# Fitting a nanobody to a MarR family regulator

How does a binder grip a surface where small nonpolar side chains lie among acidic ones? Alanines offer little to hold, while carboxylates are costly to bury without a polar partner. A 113-residue nanobody meets this problem on its target, a MarR family DNA-binding transcriptional regulator from Actinomycetes. All structures and binding changes here are computed, not measured in the lab.

Target sequence: MLDDRPFHAMRLVLREHGIRWQRALPDLTKPQYAVLAALAEATELEQNLLVEAAASTKATLADLLARLEAQGVVERRTEPRDRRRRFVSLTDKGREIYAAARPRADAVSETFLRELEPDDRRELTRLLSLMVDSRGR

Starting nanobody: QVQLQESGGGLVQPGGSLRLSCAASGTISDNTGMGWYRQAPGKERELVASILSWGVKIYAESVEGRFTISRDNVKNTLYLQMNSLKPEDTAMYYCRDAKTNSWGQGTQVTVSS

Structure prediction before any mutation:
């Protein structure tokens, strides 16, 4: 019973966030945006690291990357000495899509976060990060 | 215009610990992603750990569980706690600000018996 209260609230927030996201960014799913953002910040990432960045599974990420690559948004290379290691980077088109999407994504987030006092906003982020960091144990 | 200065490197025995610091000065744009990279002699620069601008921390597989990245927004400083150090961790370590693509000058970490 007590374990469900925060997760139910999170579900409701994420549902409304998704509705607003679809209106603001109908051509880019949240996981696709997370991949673009991670690659914009890190320039090139091994594909396994994107699993964590995009909050995805290996299978879901593989499908997502295949679609982005087909659209010319990302490009992939294999490590010459270890073909199991794949690296992903943004193309110029991908960087342009991300740059155009970022202010719209930020605006969706601000619709919810502006209701929080600045200290509560920071505390929320801290608490969620703590929960995320504990998963690797 | 972000200026980055790493410190905290040094010589340490295998199994030892070091804490790297990266002080940022100048104009800091919004909540930017920051990270640590390293380059060993004869190798390409590689990601060690990063805090993405939305708070998610990522770690290279080779350091997972041994290194911890953190950030103090009041001091405007990025940290890398390195535990259980191995000779393979020997490298020059660089701090990077993702938004400006700014790099520090680096701090040397040498793990040797």
């Amino acid at each position: 019973m007590l374990d469900d209260r925060p997760f139910h609230a999170m579900r409701l927030v994420l549902r409304e966030h998704g509705i607003r996201w679809q209106r603001a960014l109908p051509d880019l799913t949240k996981p696709q945006y997370a991949v673009l953002a991670a690659l914009a910040e890190a320039t090139e990432l091994e594909q396994n690291l994107l699993v964590e960045a995009a909050a995805s599974t290996k299978a879901t990420l593989a499908d997502l990357l295949a679609r982005l690559e087909a659209q010319g948004v990302v490009e992939r290379r294999t490590e010459p000495r270890d073909r199991r290691r794949r690296f992903v980077s943004l193309t110029d088109k991908g960087r342009e899509i991300y740059a155009a999407a970022r202010p719209r994504a930020d605006a969706v987030s601000e619709t919810f976060l502006r209701e929080l006092e600045p200290d509560d906003r920071r505390e929320l982020t801290r608490l969620l990060s703590l929960m995320v960091d504990s998963r690797g144990r | 215009q972000v200026q980055l200065q790493e410190s905290g490197g040094g010589l340490v025995q295998p199994g030892g610990s070091l804490r790297l610091s990266c002080a940022a000065s100048g104009t800091i744009s919004d909540n930017t992603g920051m990270g640590w990279y390293r380059q060993a002699p004869g190798k390409e620069r590689e990601l060690v750990a990063s805090i993405l601008s939305w708070g998610v921390k990522i770690y290279a597989e080779s350091v997972e569980g041994r290194f911890t990245i953190s950030r103090d927004n009041v001091k405007n400083t990025l940290y890398l706690q390195m535990n259980s150090l191995k000779p393979e961790d020997t490298a020059m370590y660089y701090c990077r600000d993702a938004k400006t693509n700014s790099w520090g000058q680096g701090t040397q970490v040498t793990v040797s018996s």

Numbering runs sequentially along each chain and follows no antibody scheme. Each variant is made from the incumbent, the best design so far, and compared with it.

## CDR1 and CDR2

Q: Will G to K at position 33, in CDR1, let the binder engage the target more strongly?

A: No, less strongly, the prediction says. G33 only grazes target E41, and with lysine the binder cannot be placed reliably. Opposite charges could attract here, so lack of room may be the trouble. Glycine stays.

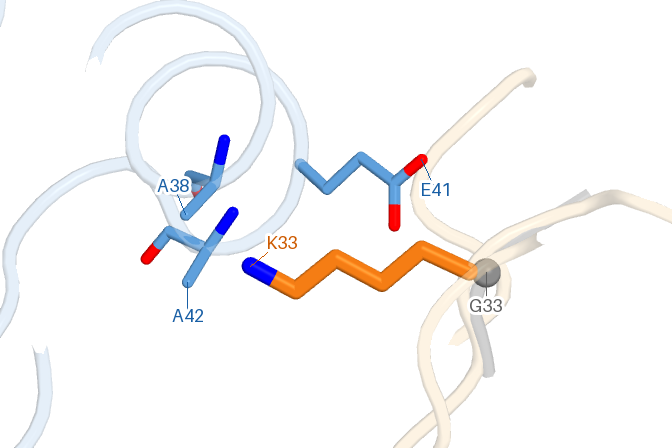
G to K at position 33, laid onto the earlier pose, with the old side chain gray, the new one orange, and target A38, E41 and A42 blue. Throughout, dashed lines are the polar contacts of just the one model drawn; the discussion ignores those that don't recur across predictions.

Q: Does the variant with W to F at position 54, in CDR2, lose affinity?

A: No, predicted affinity is about the same. Tryptophan covers target A37 and A38, while the smaller ring covers A34 and A37, and binder L52 shifts from target A53 to E41. Either aromatic seems to suit these methyl groups. The incumbent keeps W54.

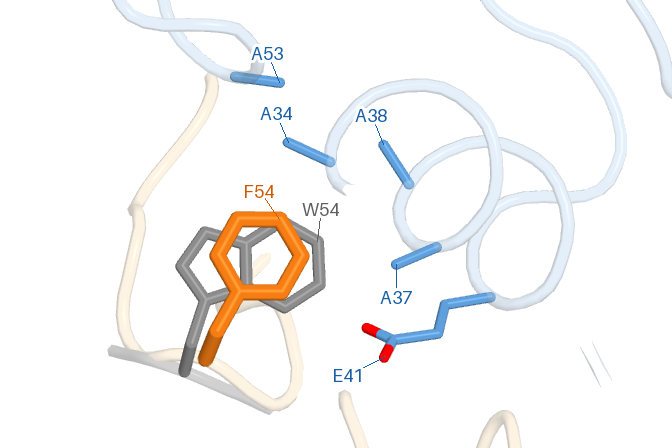
W to F at position 54, with target A34, A37 and A38.

Q: With Y to R at position 59, in CDR2, does the variant bind more tightly than the incumbent?

A: No, modelled binding is essentially unchanged. Y59 just brushes target L49, whereas arginine lies near the like-charged target R137. That repulsion apparently matters little, perhaps because the position is peripheral. Y59 remains.

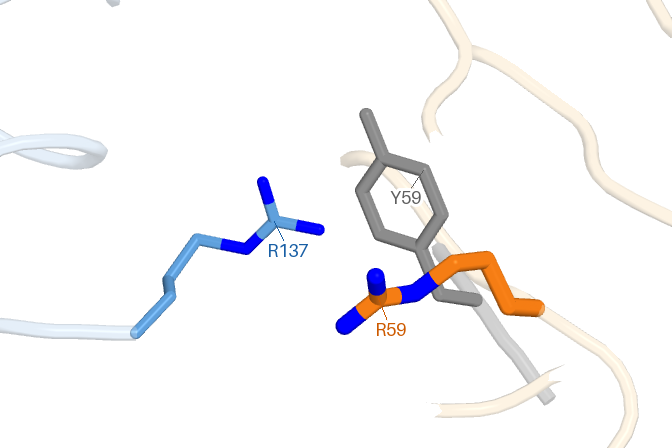
Y to R at position 59, with target R137.

## CDR3 and CDR2 around target E41 and E52

Q: Does A to Y at position 98, in CDR3, make the binder stickier?

A: Yes, it is predicted to be stickier, and this variant becomes the incumbent. Alanine meets only target E41, while tyrosine lies against A42 too. Binder R96 trades its hydrogen bond to the target E41 backbone for bonds to the A42 backbone and T43. Binder I58 gains target L49, and binder L52 loses target A53. The benefit may come from both the broad ring and this resettling.

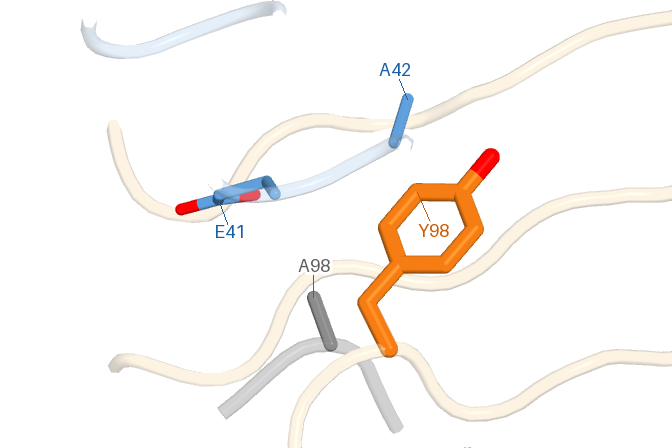
A to Y at position 98, with target E41 and A42.

Q: Does S to K at position 53, in CDR2, compromise recognition of the target?

A: Yes, predicted recognition is severely compromised. S53 hydrogen-bonds to target E41 through both backbone and side chain, and the lysine variant finds no dependable binding position. A long cation probably cannot reproduce the hydroxyl's close geometry. Serine stays.

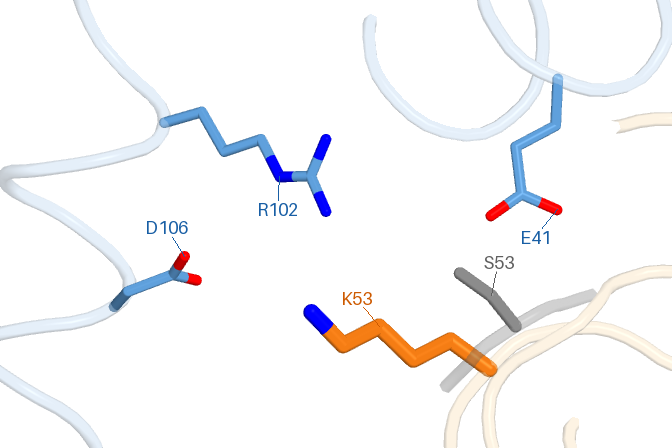
S to K at position 53, laid onto the earlier pose, with target E41, R102 and D106.

Q: Will V to Y at position 56, in CDR2, strengthen engagement?

A: No, computed engagement is far weaker, so valine is kept. V56 rests against target E52, but with tyrosine the model cannot settle on a complex. The ring may be too bulky for this spot.

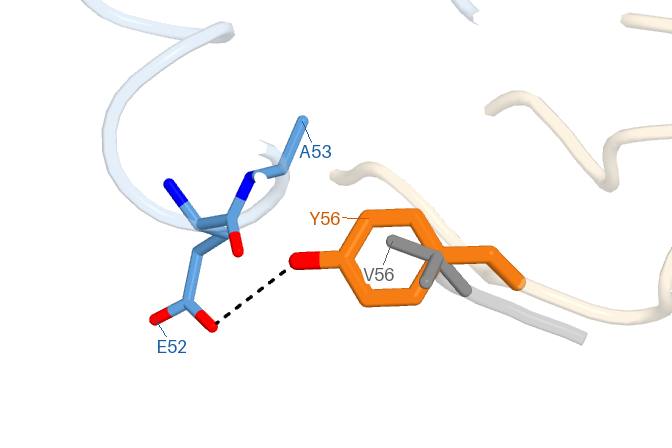
V to Y at position 56, with target E52 and A53.

Q: Does G to S at position 55, in CDR2, cost affinity?

A: Yes, predicted affinity drops, and glycine stays. G55 has no lasting contact with the target and the variant's placement is uncertain, so contacts do not explain the loss. The loop may need a backbone shape that glycine adopts more easily.

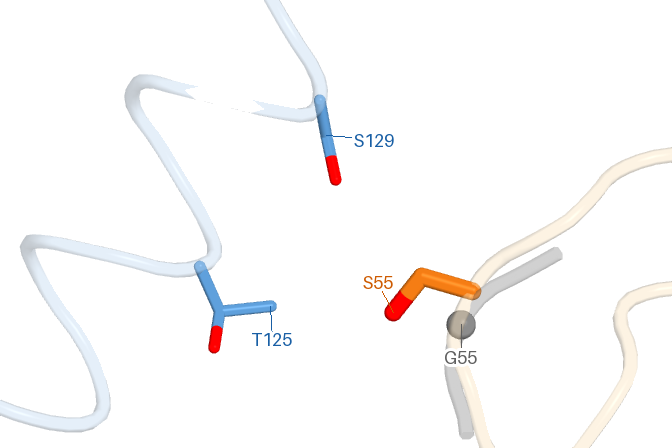
G to S at position 55, with target T125 and S129.

Q: Does Y to K at position 98 give tighter binding than the incumbent's?

A: No, binding is expected to be much weaker. The CDR3 tyrosine spans target E41 and A42, whereas lysine leaves no trustworthy arrangement. A positive charge seems a poor replacement for the ring's surface, even beside a glutamate. Y98 stays.

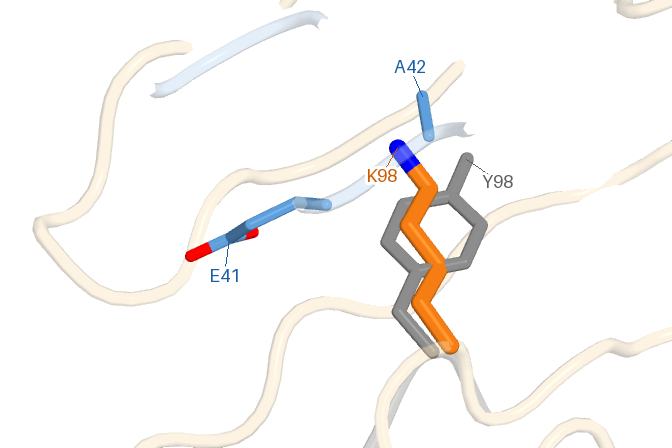
Y to K at position 98, laid onto the earlier pose, with target E41 and A42.

Q: Do N to S at position 31, in CDR1, and V to A at position 56 together make the binder stickier?

A: No, far less sticky in the model, and neither is kept. N31 has no steady partner, V56 touches target E52, and the variant docks unreliably. Trimming valine may remove useful packing, but the two effects cannot be separated.

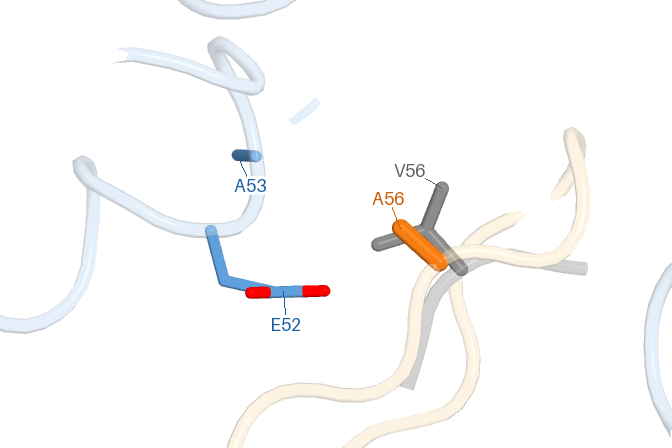
V to A at position 56, with target E52 and A53.

Q: Do S to Y at position 53 and W to E at position 54 compromise recognition?

A: Yes, predicted recognition suffers greatly, and both are dropped. In the incumbent, S53 bonds to target E41, and W54 lies over A37, A38 and E41. No convincing complex emerges for the variant. Crowding by tyrosine, an acid placed near E41, or loss of the tryptophan ring could each contribute.

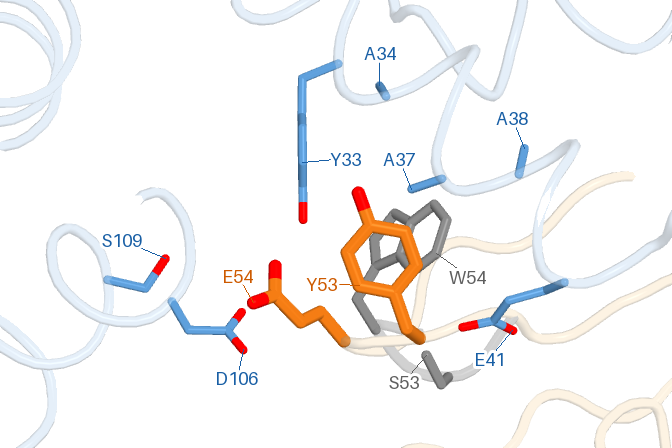
S to Y at position 53 and W to E at position 54, with target A34, A37, A38 and E41.

## CDR2 against the target's nonpolar side chains

Q: Will I to L at position 58, in CDR2, let the binder engage more strongly?

A: Yes, far more strongly by prediction, making this the incumbent. Isoleucine touches target L49, while leucine reaches L45, E52 and A53. The two are equal in size, so shape is the likely cause: branching farther from the backbone may fit this patch better.

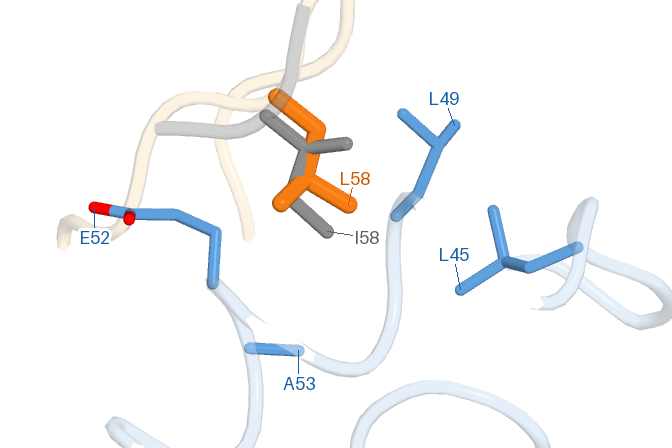
I to L at position 58, with target L45, L49, E52 and A53.

Q: Does the variant with W to F at position 54 and V to P at position 56 lose affinity?

A: No, it gains predicted affinity, and both substitutions are carried forward. F54 adds target A34 to the A37 and A38 that tryptophan covers. P56 meets target A53 in place of valine's E52 and may stiffen the loop. F54 alone is neutral in the starting design, which hints at a role for proline, but proline is never tested alone.

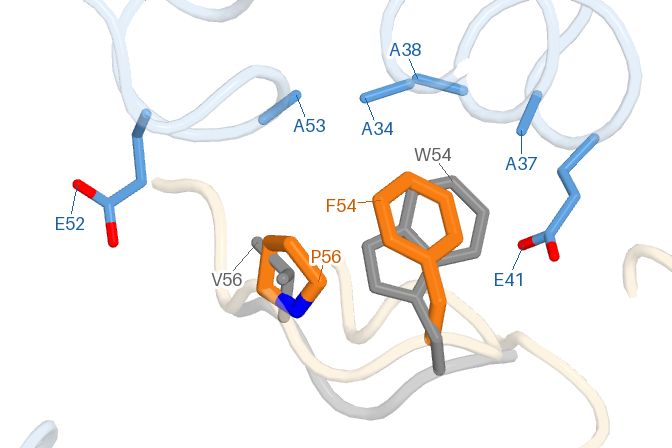
W to F at position 54 and V to P at position 56, with target A34, A37, A38, E52 and A53.

Q: With L to V at position 52, in CDR2, does the variant bind more tightly?

A: No, modelled binding is much weaker. L52 leans on target A38, and with valine the binding position becomes unclear. The shorter branch may fail to reach the alanine or may disturb the loop. Leucine remains.

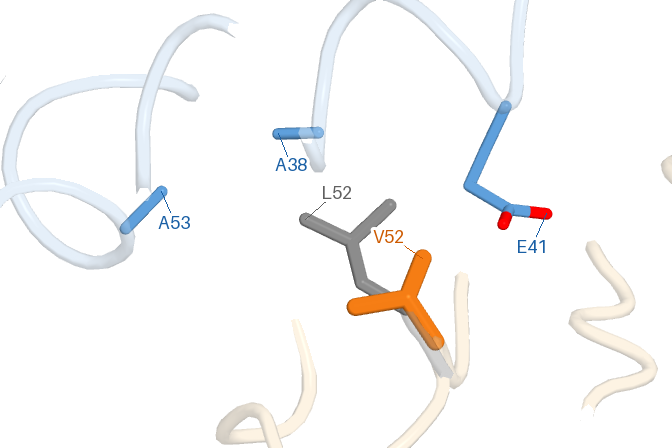
L to V at position 52, with target A38, E41 and A53.

Q: Do S to G at position 53 and L to I at position 58 make the binder stickier?

A: No, it is computed to be far less sticky, so the incumbent stands. Glycine keeps the backbone hydrogen bond to target E41 but loses the side-chain one. Isoleucine retains target L49 and gives up L45, E52 and A53. Binder G33 gains a backbone bond to E41, while binder R96 loses its packing against target A42. Both substitutions plausibly hurt, though only the difference at 58 has been tested separately.

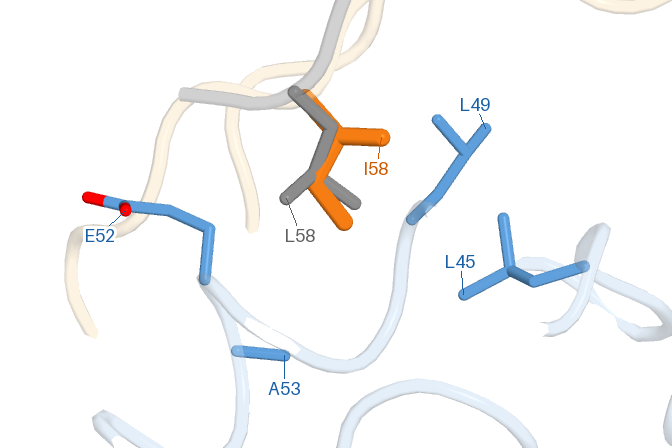
L to I at position 58, with target L45, L49, E52 and A53.

## The loops around target A38, E41 and A42

Q: Does G to R at position 33 compromise recognition?

A: Yes, severely, according to the prediction. G33 makes only glancing contact with target E41, and the arginine variant has no well-defined fit. As with lysine, a long side chain probably lacks room in this part of CDR1. Glycine stays.

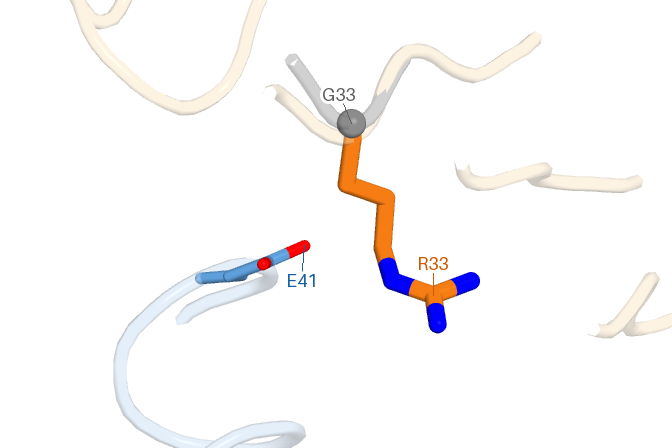
G to R at position 33, laid onto the earlier pose, with target E41.

Q: Will Y to L at position 98 let the binder engage more strongly?

A: No, less strongly in the model, so Y98 stays. Leucine keeps contact with target E41 but not A42. Binder R96 also loses its hydrogen bond and packing with A42, and binder framework residue E46 loses its salt bridge to target R85. The ring may help hold these other contacts in register.

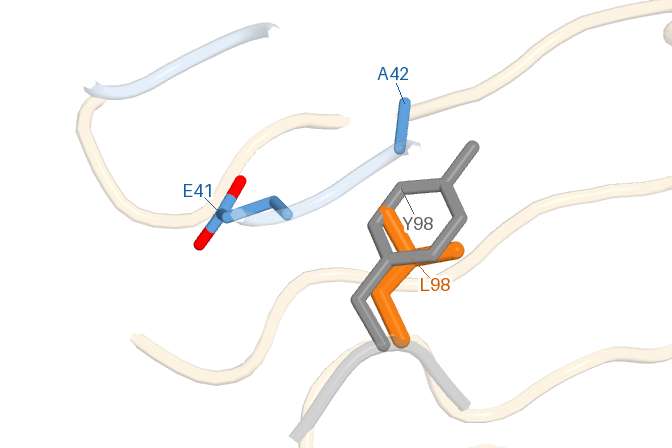
Y to L at position 98, with target E41 and A42.

Q: Does the variant with L to Y at position 52 lose affinity?

A: Yes, predicted affinity falls steeply, and L52 is retained. Leucine sits against target A38, whereas tyrosine leaves the complex unresolved. Since the smaller valine also fares poorly, this CDR2 position seems to need a close match in size and shape.

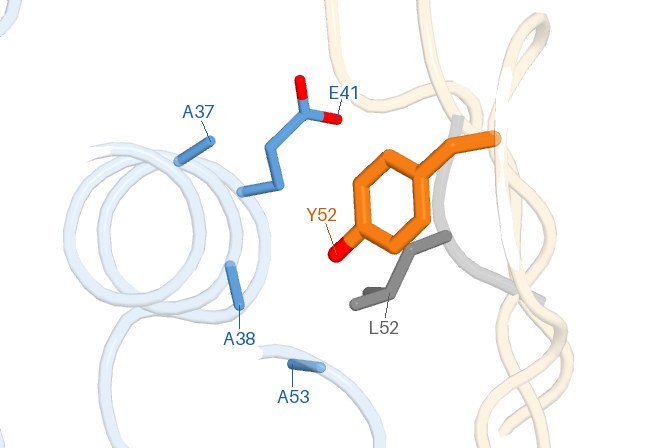
L to Y at position 52, with target A37, A38, E41 and A53.

## The whole interface

The best design carries W to F at position 54, V to P at 56, I to L at 58 and A to Y at 98. Its complex is modelled with confidence, and it is predicted to bind far better than the start.

Final nanobody: QVQLQESGGGLVQPGGSLRLSCAASGTISDNTGMGWYRQAPGKERELVASILSFGPKLYAESVEGRFTISRDNVKNTLYLQMNSLKPEDTAMYYCRDYKTNSWGQGTQVTVSS

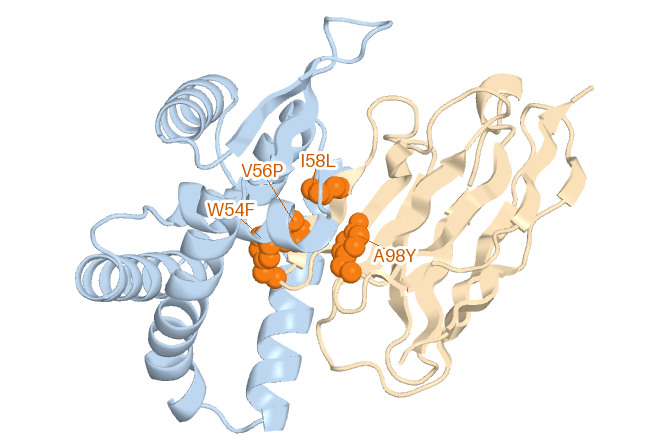
The final complex, with the target pale blue, the binder pale orange, and side chains that differ from the start as orange spheres.

The predictions favor a closely fitted, largely nonpolar CDR2. That means leucine at 52 against target A38, an aromatic ring at 54 over A34, A37 and A38, and leucine at 58 across L45, L49, E52 and A53. Leucine at 58 gives the clearest single gain. At 56 they favor proline against target A53, at least alongside F54.

Around target E41, they favor serine at 53 for hydrogen bonding and tyrosine at 98 for covering E41 and A42. Binder R96 bonds to target A42 and T43, and binder K57 and E46 form salt bridges with target D133 and R85, respectively, though no variant tests these binder residues.

The predictions argue against long cations at 33, 53 or 98, despite the nearby glutamate. They also disfavor valine or tyrosine at 52, tyrosine at 56, and serine in place of glycine at 55. This site appears to reward fitted shape and well-placed hydrogen bonds more than added charge.